# Redesigning a minibinder for 5-formyltetrahydrofolate cyclo-ligase

The target was 5-formyltetrahydrofolate cyclo-ligase from a Gammaproteobacteria bacterium.

Target sequence: MIQISKHSLREQMQLKRRNLSMIDVSVLSKLIDKQLKADPLFNECENLGTYMAFDNEPSLSIPKNKRILLPKIHNEKLTFHLNENKFKKNKFGIEEPVNDDIFPINDIHLILIPLIAFNIDLYRIGYGGGYYDKTLEHISKISAGPKLWGIGYDFQMVDINFQDKFDIRLDKVITEKNIYV

Starting binder sequence: MEKAKKLAEELGKNPTEENIQKTAIFVLEMLFSQENIDKMKEVAAKLSEAEKKFRSRQNKGGDDSATSLAEEGKKEMIKILEEALEELKKENK

A model of the two together, with the target as the first chain:
């Protein structure tokens, strides 16, 4: 059995994702949107946490009837803020909402979470800062919090157990080809 | 329809990278909105292969082969888009 580090997986999958053309990202994103819009839980969801796509992440088209909450980095965790279509870039070059009012995370019904890789057991590899893991560690252990759905491309699925005991487990991962539960 | 005609004219007259990309997105969105997913995937696959040729600047040390391959990729994208636009016009009669 080959022992592969999260760092190596992260580099490999980032290269594959960066090799996608703008055309690839557009088509794959539309197919993911189709999967999302066919899901009853997504359709019933009123308060939706999502992300600002960058670096060839899927660019989702969220219906306007939802209350969209976007992440902002705060003290090594994420806080979620109502989308008012006003943004500023943080020190990593990522757009964040200028709204400083923190939306209660337990009032969010569903959080869409970007990833670099994921496995069949629904663990994800992110960019390495651990922001989602730190923010959501207590929520993934209780049933009363928001549902946690990974959003990615099907090639990002790996048949490797890379997770440790501090990594959060997702409830679902949606790709352009499959829904992993 | 009217946007499709304008994009086709711009593509034929001035095939810049921007015009090619704008036209590609339009074609794919139209196919998606018509629920013609199989055709959308087909067109996207052809465009993606052609785009890889178009972006092959670093291959083979930047010799004439790499430049010729990039020009071939651009011509292929234009042809794919012109055919797709023409088919979209026929569907809108």
């Amino acid at each position: 059995m080959i022992q592969i580090s999260k760092h190596s997986l992260r580099e490999q999958m980032q290269l594959k994702r960066r090799n996608l053309s703008m055309i690839d990202v557009s088509v794959l994103s539309k197919l993911i949107d189709k999967q999302l819009k066919a899901d009853p839980l997504f359709n019933e969801c009123e308060n939706l946490g999502t992300y600002m796509a960058f670096d060839n992440e899927p660019s989702l088209s969220i219906p306007k009837n939802k209350r969209i909450l976007l992440p902002k980095i705060h003290n090594e965790k994420l806080t979620f803020h109502l989308n008012e279509n006003k943004f500023k870039k943080n020190k990593f070059g990522i757009e964040e909402p200028v709204n400083d009012d923190i939306f209660p995370i337990n009032d969010i019904h569903l959080i869409l979470i970007p990833l670099i890789a994921f496995n069949i057991d629904l663990y994800r590899i992110g960019y390495g800062g651990g922001y989602y893991d730190k923010t959501l560690e207590h929520i993934s252990k209780i049933s009363a919090g928001p549902k946690l759905w990974g959003i990615g491309y099907d090639f990002q699925m790996v048949d490797i157990n890379f997770q440790d005991k501090f990594d959060i487990r997702l409830d679902k991962v949606i790709t352009e080809k499959n829904i992993y539960v | 329809m009217e946007k499709a005609k304008k994009l086709a004219e711009e593509l034929g007259k001035n095939p810049t990278e921007e015009n090619i990309q704008k036209t590609a997105i339009f074609v794919l969105e139209m196919l998606f909105s018509q629920e013609n997913i199989d055709k959308m995937k087909e067109v996207a696959a052809k465009l993606s292969e052609a785009e890889k040729k178009f972006r092959s600047r670093q291959n083979k040390g930047g010799d004439d082969s790499a430049t010729s391959l990039a020009e071939e990729g651009k011509k292929e994208m234009i042809k794919i888009l012109e055919e797709a636009l023409e088919e979209l016009k026929k569907e809108n009669k």

Every structure and binding outcome here came from computation, not experimental measurement.

## Step 1: A44L

The binder's A44L variant was predicted to bind worse than the starting design, which remained the running best. A44, in helix 3, had rested against the target's V27. The variant could not be placed reliably on the target, so its contacts were unknown, but leucine may have been too bulky for that spot.

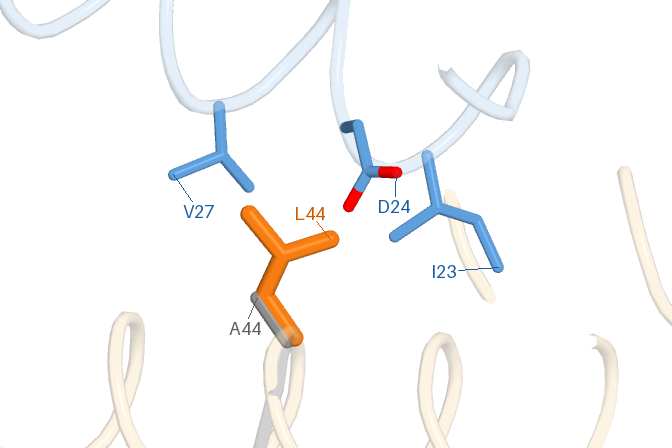
A44L, laid onto the earlier design's pose, near target I23, D24 and V27, with the old side chain gray, the new one orange and target residues blue. Throughout, dashed lines are the polar contacts of just the one model drawn; the text follows the consensus of the predictions, so the two can differ.

## Step 2: L28W

L28W versus the running best: the variant was predicted to bind more weakly. L28, in the binder's helix 2, also lay against target V27. Tryptophan left the binding position uncertain, perhaps because its large, rigid ring could not fit between the helices.

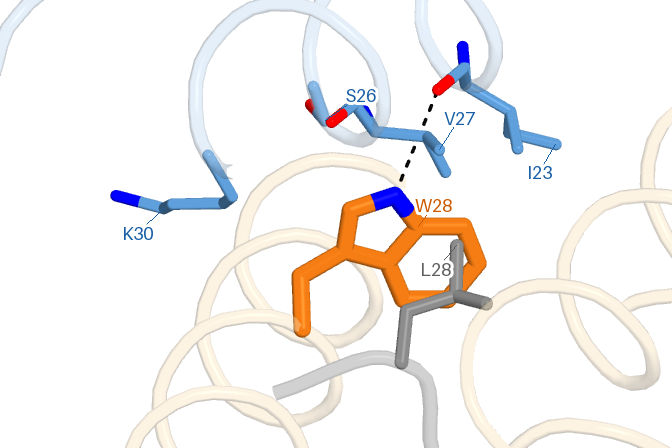
L28W with target I23, S26, V27 and K30.

## Step 3: L28V

L28V improved predicted binding and was carried forward. Valine kept the contact with target V27, and binder M40 now reached V27 too, although binder E51 lost its hydrogen bond to target S21. Together with the tryptophan result, this suggested that a compact hydrophobic side chain let the helices settle together better.

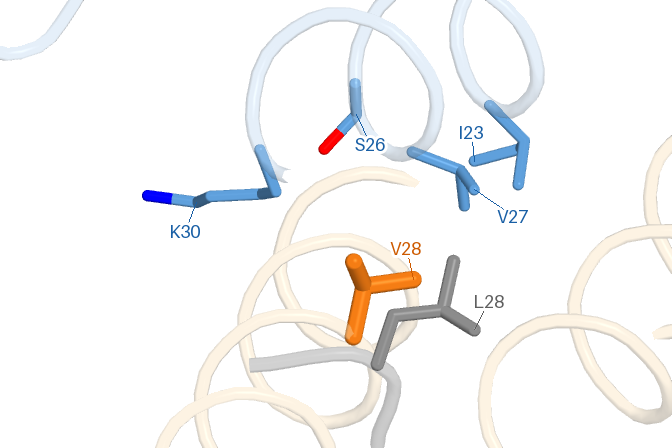
L28V with target I23, S26, V27 and K30.

## Step 4: A24F and S48Q

Swapping in A24F and S48Q made the binder far weaker in the prediction. Binder A24, in helix 2, had sat against target I23, while S48, in helix 3, had hydrogen-bonded to target D24. No dependable complex emerged. Both replacements were larger, and either could have spoiled a close fit.

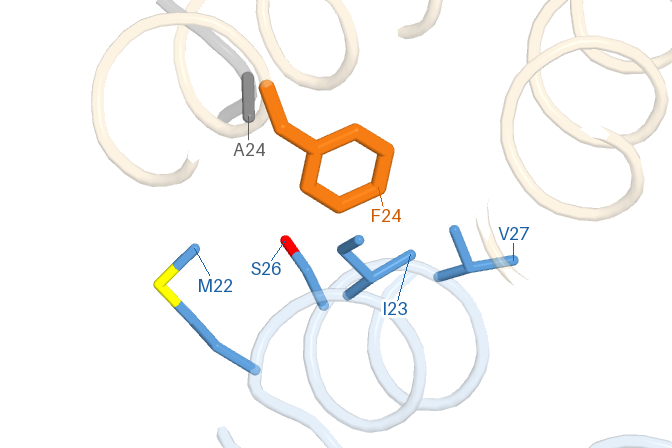
A24F with target M22, I23, S26 and V27.

## Step 5: E29M and I37F

Relative to the running best, E29M with I37F weakened the predicted interaction. Binder E29 had only grazed target K30, as binder I37 had target L31, and the variant's placement was unreliable. Losing a negative charge near a lysine or adding an aromatic ring might have hurt, but the two were not separated.

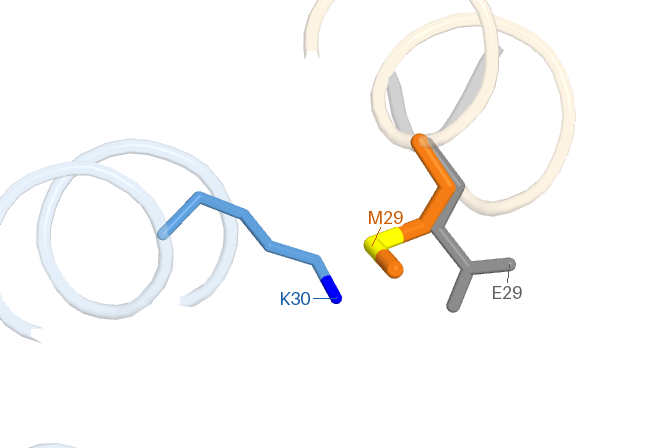
E29M, laid onto the earlier design's pose, with target K30.

## Step 6: A44G

A44G against the running best: predicted to be far weaker. Glycine removed the methyl group that had met target V27, and the model found no convincing binding position. Glycine also tends to destabilize helices, so either effect could have contributed in this sequence.

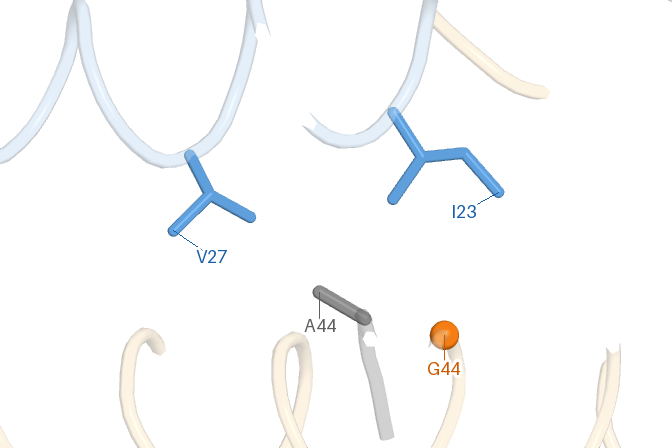
A44G with target I23 and V27.

## Step 7: I37L

The I37L variant was predicted to bind about as well as the running best and was not kept. In the binder's helix 3, isoleucine had brushed target L31, whereas leucine leaned against target K34. Lysine's hydrocarbon stem can support such packing, but the new contact brought no clear benefit.

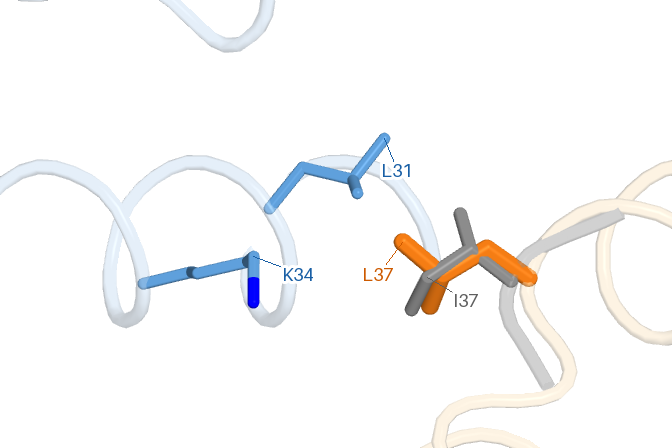
I37L with target L31 and K34.

## Step 8: I25L and Q34N

Compared with the running best, the variant carrying I25L and Q34N was predicted to bind tighter, and both mutations were kept. In the binder's helix 2, I25 had only skimmed target I23 and S26, while L25 nestled against target M22. Binder residue 34 made no lasting target contact as either glutamine or asparagine.

Elsewhere, binder V28 gained contact with target K30, and E29 formed a salt bridge to that lysine, as it had in the starting design. Binder Q21 lost its packing against target M22, as did F32 against target K34. This step alone could not apportion credit between the mutations.

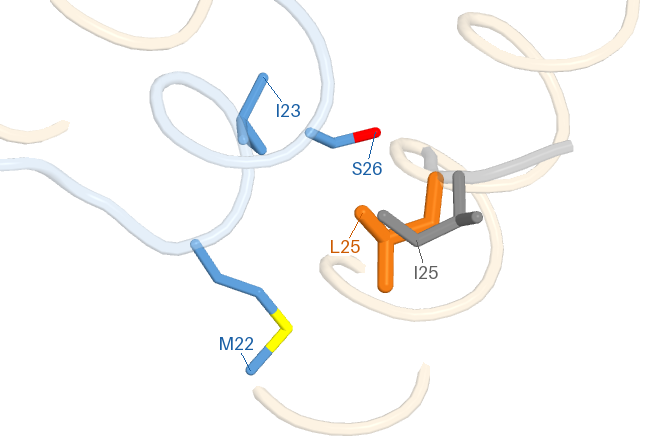
I25L with target M22, I23 and S26.

## Step 9: L25I

Reverting with L25I, while keeping N34, lowered predicted binding, so leucine stayed. Isoleucine still met target M22, and binder F32 even regained target K34, so the contacts did not explain the loss. The comparison did isolate a preference for leucine, possibly because branching farther from the backbone suits a helix better.

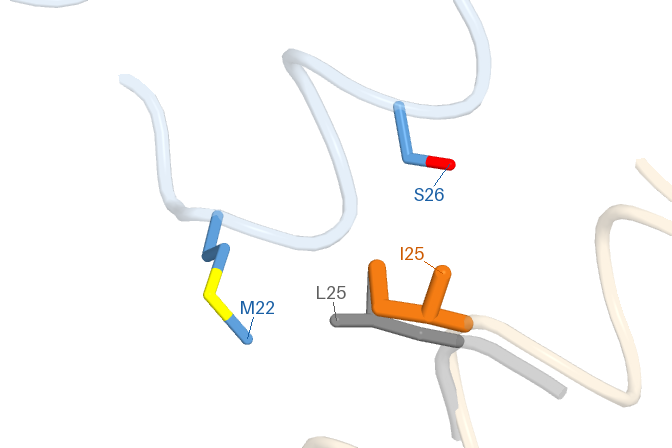
L25I with target M22 and S26.

## Step 10: A44G

Swapping in A44G, now alongside L25 and N34, gave a stronger predicted binder and a new running best. Glycine made only glancing contact with target I23 and V27, giving up alanine's packing against V27. However, binder F32 gained contact with target K34, M40 with target K30, and S48 hydrogen-bonded to target S21.

Removing the methyl group may have let helix 3 settle differently. Yet the same mutation had fared far worse in step 6, so its value depended on the surrounding sequence, which differed only at binder positions 25 and 34.

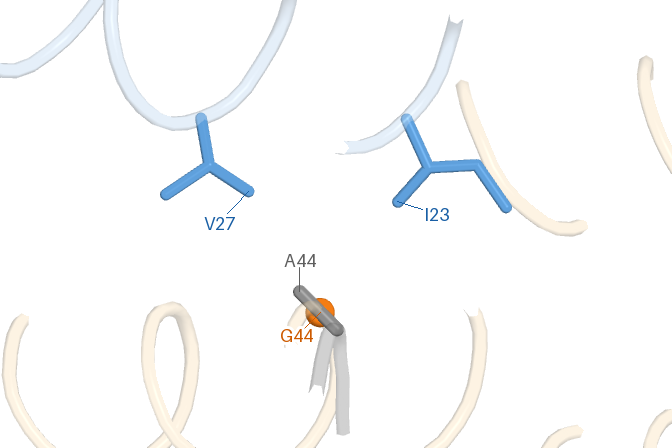
A44G with target I23 and V27.

## Step 11: Q21I and R55K

Q21I with R55K left predicted binding about the same, and neither was kept. In helix 2, binder Q21 had lightly touched target M22 and I23, and isoleucine made firmer hydrophobic contact with M22. Binder residue 55, in a strand, had no consistent target partner before or after. The added packing gave the pair no evident advantage.

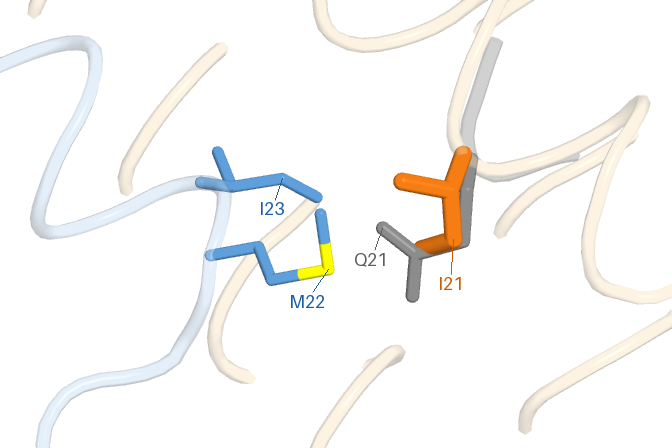
Q21I with target M22 and I23.

## Step 12: Q21R and M40Q

Q21R and M40Q against the running best: far weaker in the prediction, with no trustworthy placement on the target. Binder M40, in helix 3, had spanned target V27, K30 and L31, while Q21 lay at the margin of M22 and I23. Making M40 polar plausibly disrupted central packing, although arginine's charge near hydrophobic residues could also have been responsible.

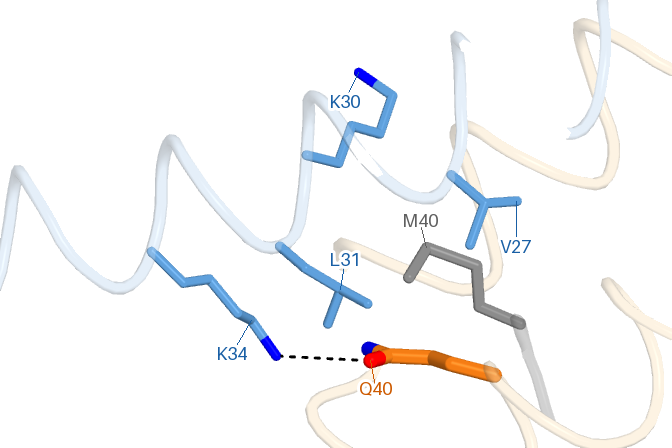
M40Q with target V27, K30, L31 and K34.

## Step 13: Q21H and G44Q

The variant with Q21H and G44Q was predicted to bind worse than the running best. Binder H21 lay against target M22, and Q44 touched target D24 and V27, hydrogen-bonding to D24. Meanwhile, binder M40 lost target K30 and S48 lost its bond to target S21, both gains from step 10. Glutamine may have propped the helices apart, though histidine's share was unknown.

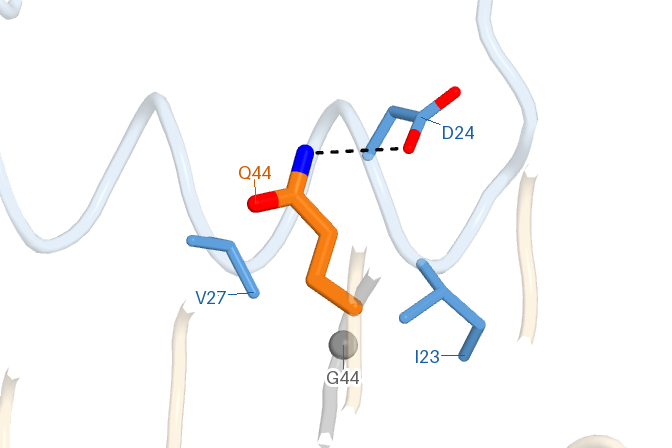
G44Q with target I23, D24 and V27.

## Step 14: A24N

A24N versus the running best: predicted binding was weaker. Like alanine, the binder's new asparagine sat against target I23. The contact survived, but a polar amide was probably a poorer partner for that hydrophobic side chain, and asparagine is less favorable in helices.

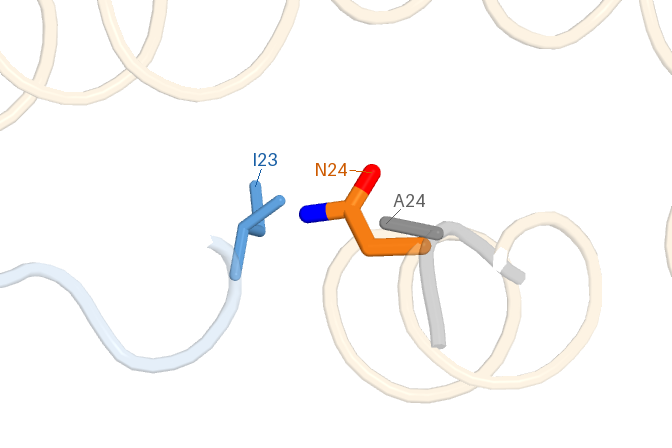
A24N with target I23.

## Step 15: L25A and K41R

Together, L25A and K41R reduced predicted binding. Binder A25 no longer reached target M22, and in helix 3, R41 only brushed target L31, where lysine had lain firmly. Both losses of packing could have mattered, and neither was tested alone.

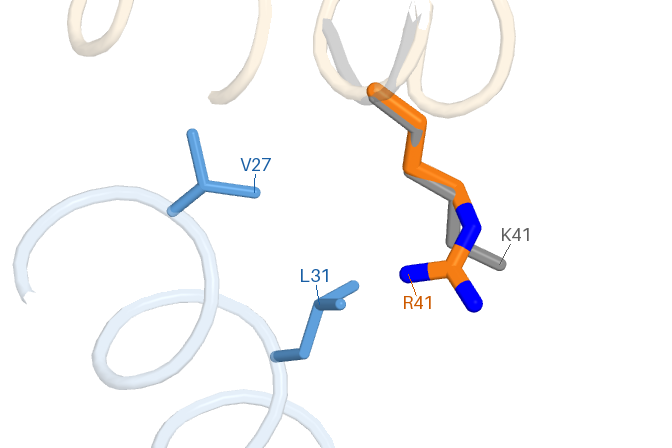
K41R with target V27 and L31.

## The final design

The best design overall came from step 10 and carried I25L, L28V, Q34N and A44G. It was predicted to bind far better than the starting design, with a confidently modelled interface.

Final binder sequence: MEKAKKLAEELGKNPTEENIQKTALFVVEMLFSNENIDKMKEVGAKLSEAEKKFRSRQNKGGDDSATSLAEEGKKEMIKILEEALEELKKENK

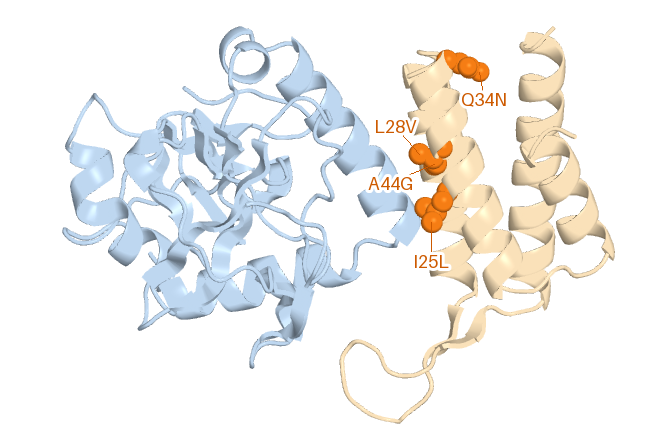
The whole final complex, with the target pale blue, the binder pale orange and side chains that differ from the start as orange spheres.

## What this target wants from a binder

The predictions favored two binder helices covering the target's helical patch of M22, I23, V27 and L31. On helix 2, they favored small, nonpolar A24 against target I23, leucine at 25 against M22, and compact V28 against S26, V27 and K30. On helix 3, flexible, hydrophobic M40 spanned target V27, K30 and L31, with binder K41 against L31 and L47 against I23.

Around this core, binder F32 lay along target K30 and K34, and acidic E29 paired with K30. Binder S48 hydrogen-bonded to target S21 and D24, while basic K52 formed a salt bridge with D24 and a hydrogen bond to the N19 backbone. These roles rested mainly on modelled contacts, since none of those positions was mutated alone.

The predictions argued against bulk at binder positions 28 and 44, a polar residue at 24 and, less certainly, one at 40. Glycine at 44 was favored only once L25 and N34 were present. Extra contacts from positions 21 and 37 brought no evident gain, so the fit of the whole helical face appeared to matter more than any added touch.